An acidic patch with an exposed hydrophobic side chain beside it poses a double problem: a binder must cover the greasy spot while leaving the nearby carboxylates and backbone with partners or water. Such was the site on this target, a fluoroacetyl-CoA-specific thioesterase-like domain-containing protein from Lactobacillales. All structures and binding outcomes here were computed, and none was measured in an assay.

Target sequence: MSIYSKSYVTTPQHSAMNWGSGSLNVLSTPSMIAFIENAAFLYCEEDLDVSKTTVGAQITVQHLAATKIGQTVEVKILAVEKDGHHTHFQIEVYEGDKLIGKGEHTRVTINIKRFLDKLE

Starting minibinder, 84 residues: GRRLERIEIEDRPNPDGTHTFLLRFTFSDGSVREKAVLFDPRNPEGVRPDLAALGPDPSEENKRLYRAAFKAQARLAIMRYLAQ

The site centred on target Val50, in a loop following the acidic residues Glu45, Glu46 and Asp47. The binder surrounded this valine with Phe39 from its third strand, Val47 from a loop, and Phe70, Lys71, Ala74 and Ile78 from its first helix. Each mutant was made from the running best, initially this design, and compared with it.

The first mutant, F70L+I78L, changed two binder helix residues that rested on target Val50. Predicted target binding was preserved, and the starting design stayed the running best. Leu78 still touched the valine, but Leu70 had no steady contact, and the binder loop lost hydrogen bonds to target Asp47, Asp49 and Val50. The contacts did not explain why these losses cost so little.

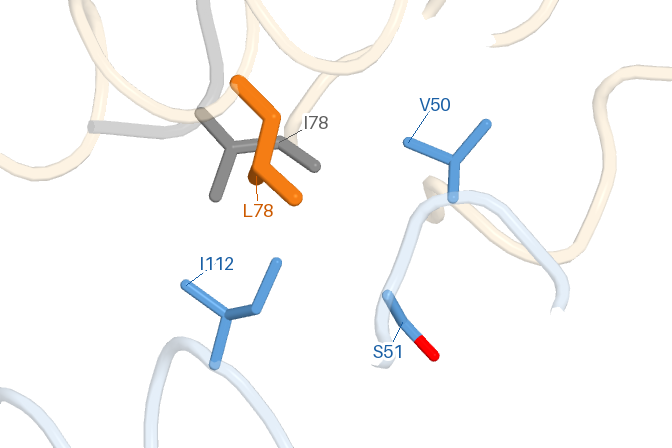
I78L beside target Val50, Ser51 and Ile112, with the old side chain gray, the new one orange and target residues blue. Here and below, any dashes link polar atoms that lie close in one sampled model; the text follows the consensus of the predictions, so the two can differ.

E45Y+R48H altered the binder loop. Its Glu45 had hydrogen-bonded to target Ser51 and Asn111 and paired with Lys52, while its Arg48 had met target Asp49 and the Asp47 backbone. Modelled binding deteriorated, and no reliable pose emerged. Rings may have fitted this polar edge poorly, though neither substitution was tested alone.

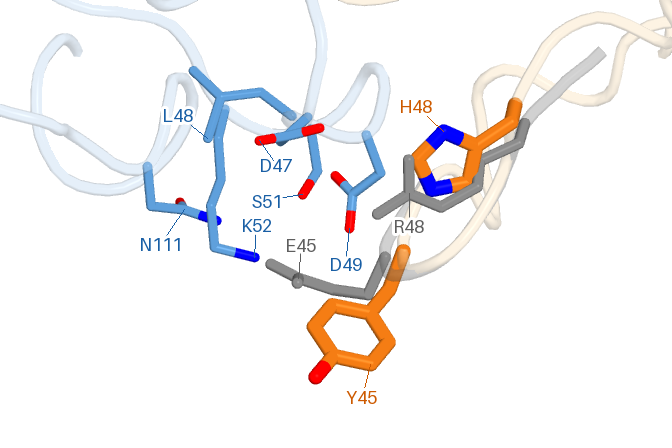
E45Y+R48H near target Asp47, Asp49, Ser51, Lys52 and Asn111.

P44A+R64D replaced binder Pro44, a loop residue lying against target Ser51, and binder Arg64, a helix residue that grazed target Glu46. Afterwards, the predicted affinity was lower. The binder could not be placed with confidence, but one plausible cause was repulsion between the new aspartate and the acidic patch.

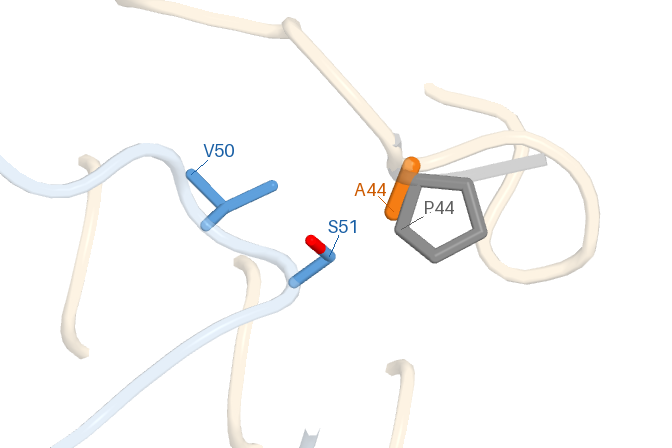
P44A beside target Val50 and Ser51.

P44Y+R75D changed the same proline together with binder Arg75, which reached from the helix to form a salt bridge with target Glu45, bond to the Lys52 backbone and touch Ile112. Computed binding was diminished, leaving the new contacts uncertain. An aspartate facing a glutamate and backbone carbonyls was probably unfavorable, although the tyrosine may have contributed.

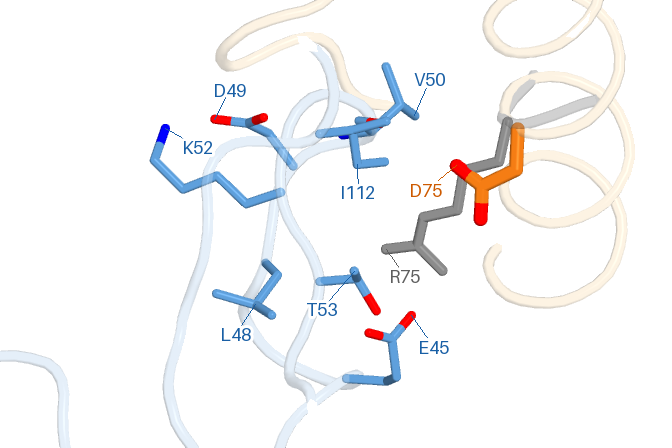
R75D, laid onto the earlier design's pose, among target Glu45, Val50, Lys52 and Ile112.

In G46A+R67F, the binder gave up a loop glycine whose backbone bonded to target Asp49 and a helix arginine paired with target Glu46. Binding deteriorated in the prediction, which gave no dependable arrangement. Glycine allows backbone angles that alanine disfavors, and phenylalanine is a poor partner for a carboxylate, so either could have been responsible.

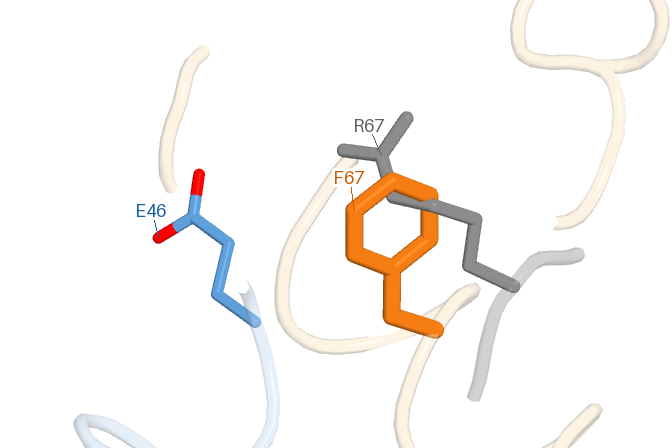
R67F beside target Glu46.

R48L+F70K exchanged binder Arg48, which met target Asp47 and Asp49, and binder Phe70, which helped cover target Val50. The expected affinity was lower, and the docking was unresolved. Lysine may have brought a charge into the hydrophobic enclosure around the valine, where shedding its water would be costly.

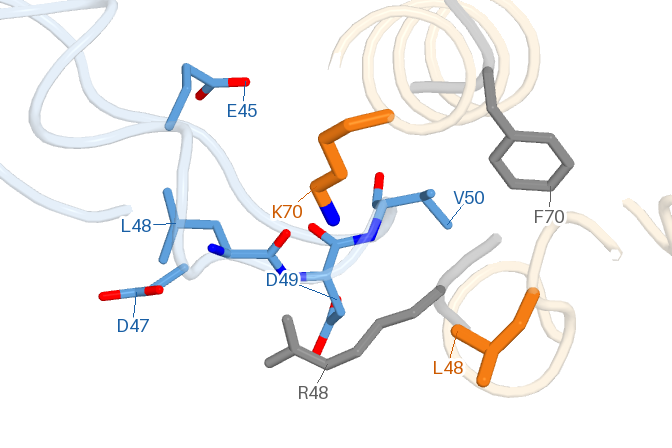
R48L+F70K, superimposed on the earlier design's pose, near target Asp47, Asp49 and Val50.

R48Y+R75Y put tyrosines in place of two binder arginines, one beside target Asp47 and Asp49, the other spanning target Glu45, Lys52 and Ile112. Predicted binding was diminished. With no trustworthy structure to inspect, crowding of the target loop by the large rings was only a possibility.

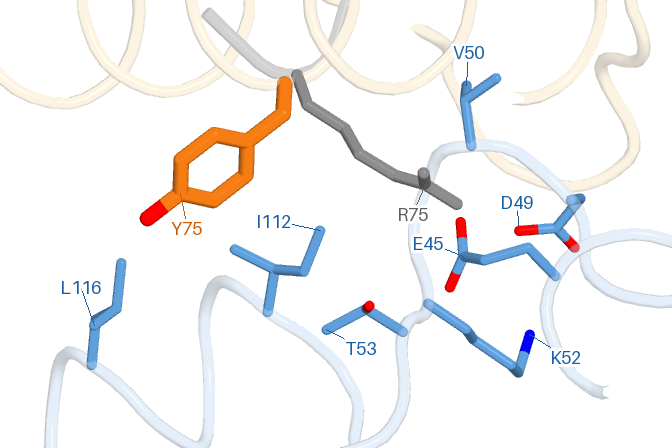
R75Y among target Glu45, Val50, Lys52, Ile112 and Leu116.

A74I+R75Y combined that replacement of Arg75 with a larger side chain at binder Ala74, which sat directly against target Val50. Modelled binding deteriorated, and the complex was poorly defined. Isoleucine may have taken space the valine needed, but the tyrosine shared with the previous mutant could also have explained the loss.

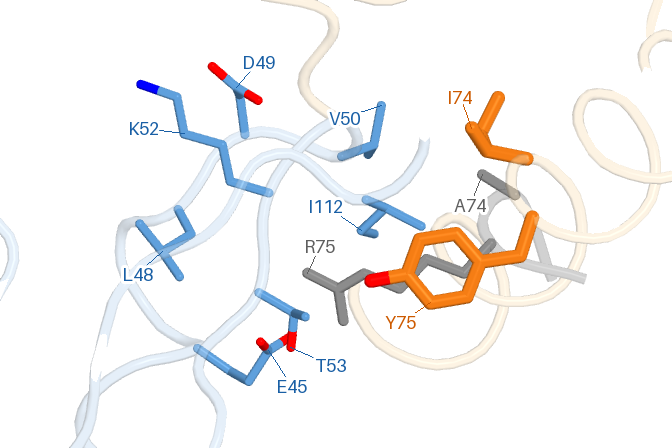
A74I+R75Y near target Glu45, Val50 and Ile112.

F39Y+F70Y added a hydroxyl to each of the binder phenylalanines flanking target Val50. The computed affinity was lower, with no convincing binding mode. A buried hydroxyl needs a hydrogen-bond partner, and this pocket may have offered none.

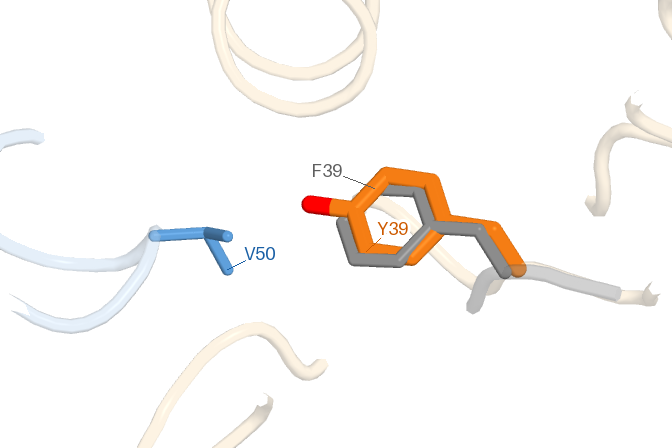
F39Y beside target Val50.

E45Y+F70V removed the binder glutamate that engaged target Ser51, Lys52 and Asn111, and shrank the phenylalanine on target Val50. Target binding was predicted to be diminished, and the contacts could not be assigned. Both mutants containing E45Y had now fared worse, which cast suspicion on it, though the smaller binder Val70 might also have left a gap.

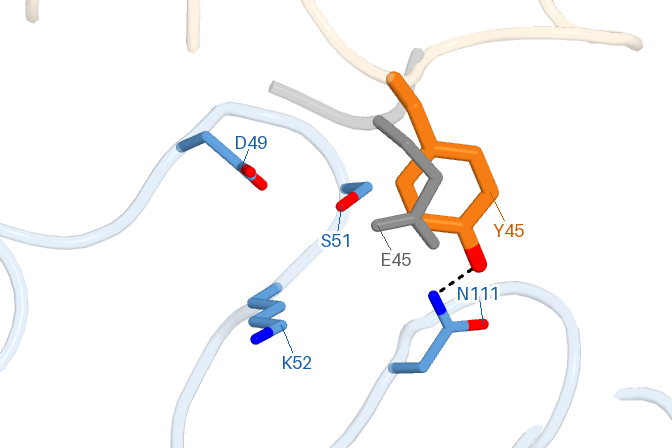
E45Y near target Asp49, Ser51, Lys52 and Asn111.

R48N+R75E replaced the binder arginines that bonded to the target's Asp47 backbone and Glu45 side chain, respectively. Predicted binding deteriorated, without a well-supported pose. As with aspartate at binder position 75, repulsion from target Glu45 was a reasonable inference.

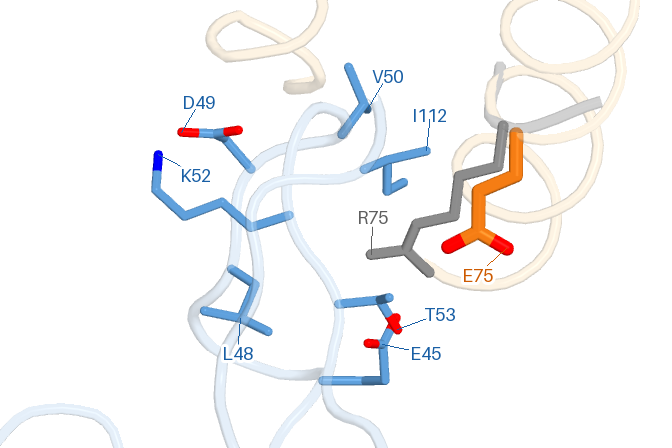
R75E, laid onto the earlier design's pose, among target Glu45, Val50, Lys52 and Ile112.

G46Y+R75S enlarged the binder glycine next to target Asp49 and shortened the arginine that reached target Glu45, Lys52 and Ile112. The modelled affinity was lower, and the binder's placement was uncertain. Tyrosine may have distorted the loop, or serine may have been too small to pack against the target.

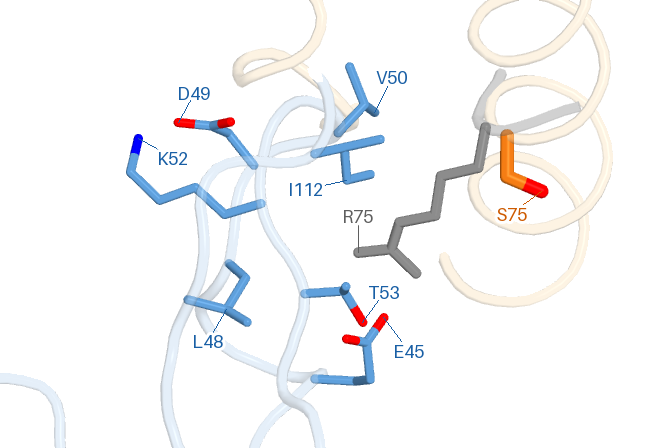
R75S, superimposed on the earlier design's pose, near target Glu45, Val50, Lys52 and Ile112.

K71R+A72R changed neighbors in the binder helix. Lys71 had touched target Val50 and bonded to the target Glu45 backbone, whereas Ala72 had no persistent contact. Predicted binding was enhanced, and this mutant became the running best. Binder Arg71 kept the backbone bond, packed against target Glu45 and formed a salt bridge with it, while binder Met79 gained contact with target Leu116. Binder Arg72 found no steady partner. The broad guanidinium group at position 71, well suited to a carboxylate, was thus the likelier cause, although it was not tested alone.

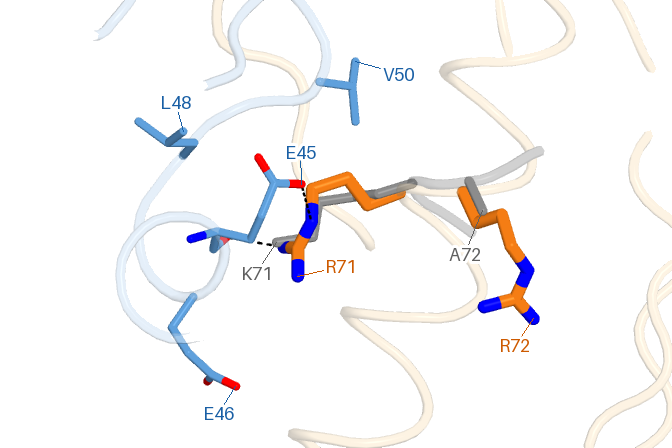
K71R+A72R near target Glu45, Glu46, Leu48 and Val50.

On this new background, E45S+R71N removed two salt bridges, from binder Glu45 to target Lys52 and from binder Arg71 to target Glu45. Computed binding remained comparable, and the substitutions were not kept. Ser45 only brushed target Asp49 and Ser51, Asn71 leaned on target Val50, and the binder loop lost bonds to the target backbone. Binder Arg75 gained bonds to the backbone of target Leu48 and Asp49, which perhaps compensated.

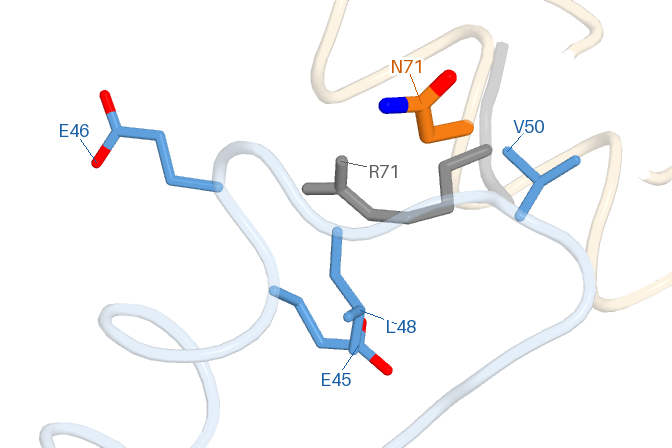
R71N near target Glu45, Glu46, Leu48 and Val50.

V47T+R48N altered binder Val47, which held target Val50 through packing and a bond between backbones, and binder Arg48, beside target Asp47 and Asp49. The predicted affinity was about the same, so the running best stood. Thr47 made only glancing contact and Asn48 none that lasted, and the salt bridges of binder Glu45 and Arg67 disappeared. However, binder Arg64 now paired with target Glu46, and binder Arg71 reached that residue's backbone and target Val50. The helix seemed able to offset a looser loop.

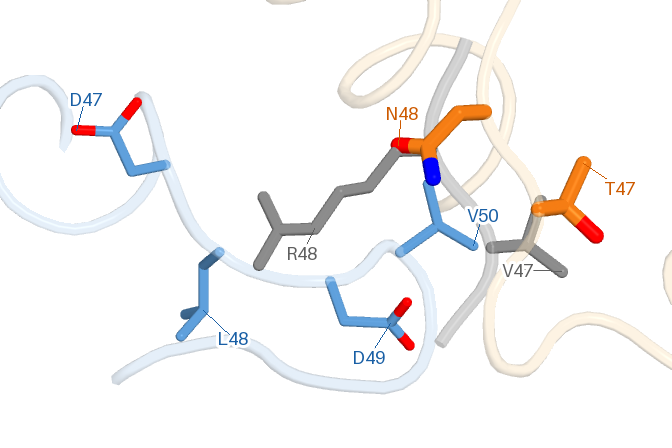
V47T+R48N beside target Asp47, Leu48, Asp49 and Val50.

A68Q+R75H changed two binder helix residues: Ala68, which had no stable contact, and Arg75, which engaged target Glu45, Lys52 and Ile112. Predicted binding was greatly enhanced, making this the running best. Gln68 lay against target Leu42, while His75 touched target Val50 and Ile112 and hydrogen-bonded to the valine's backbone. Binder Arg71 traded its bond to the target Glu45 backbone for bonds to those of Leu48 and Asp49, and also touched Val50. The compact imidazole may have combined packing with hydrogen bonding while leaving room for Arg71, but its contribution could not be separated from the glutamine's.

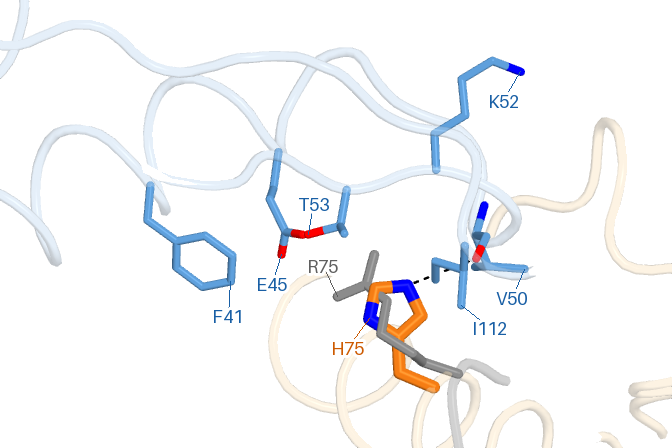
R75H among target Phe41, Glu45, Val50, Lys52 and Ile112.

K35D+P44A replaced binder Lys35, a third-strand residue without a steady target partner, and the binder proline against target Ser51. Modelled binding remained comparable, and neither substitution was carried forward. Ala44 still met the serine, although packing was lost between binder Glu45 and target Ser51 and between binder Ile78 and target Val50. Alanine's adequacy here suggested that R64D had caused the earlier loss with P44A+R64D, though the backgrounds differed.

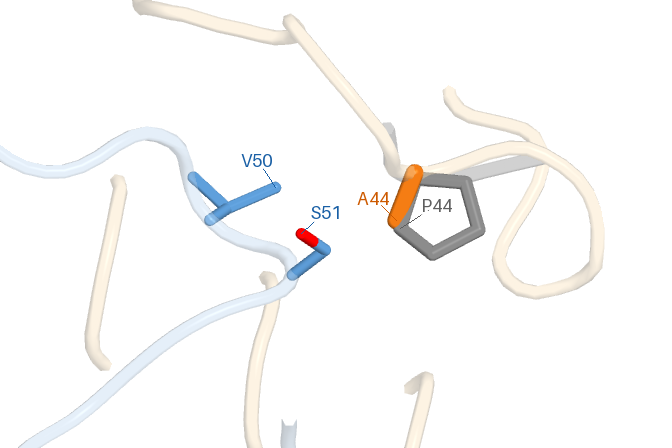
P44A next to target Val50 and Ser51.

The best design overall carried A68Q+K71R+A72R+R75H. It was predicted to bind far better than the start, with a confidently modelled interface.

Final sequence: GRRLERIEIEDRPNPDGTHTFLLRFTFSDGSVREKAVLFDPRNPEGVRPDLAALGPDPSEENKRLYRQAFRRQAHLAIMRYLAQ

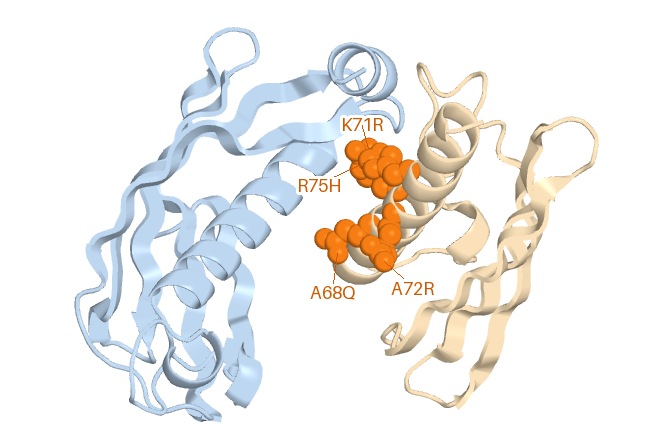
The final complex, with the target pale blue, the binder pale orange and the side chains of A68Q+K71R+A72R+R75H as orange spheres.

Taken together, the predictions favored a hydrophobic enclosure for target Val50, rimmed by hydrogen bonds to the backbone of its loop. Binder Phe39, Val47, Phe70, a small Ala74 and Ile78 formed the enclosure, with leucines tolerated at 70 and 78. At the rim, the favored combination was Arg71, serving both target Glu45 and the loop backbone, a compact His75 against target Val50 and Ile112, and Gln68 on target Leu42. Binder Arg67 paired with target Glu46, and binder Leu82 rested on target Lys113. Individual salt bridges appeared replaceable, and the binder loop accepted Ala44, Ser45, Thr47 and Asn48.

The predictions disfavored mutants with acids at binder positions 64 or 75, tyrosine or serine at 75, rings at 45 or 48, replacements for Gly46, or added charge, hydroxyls or bulk at pocket positions 39, 70 and 74. Because substitutions came in pairs, each of these warnings was an inference. The broad preference was for snug nonpolar side chains around the target's valine, with hydrogen-bond donors facing the backbone and acids beside it.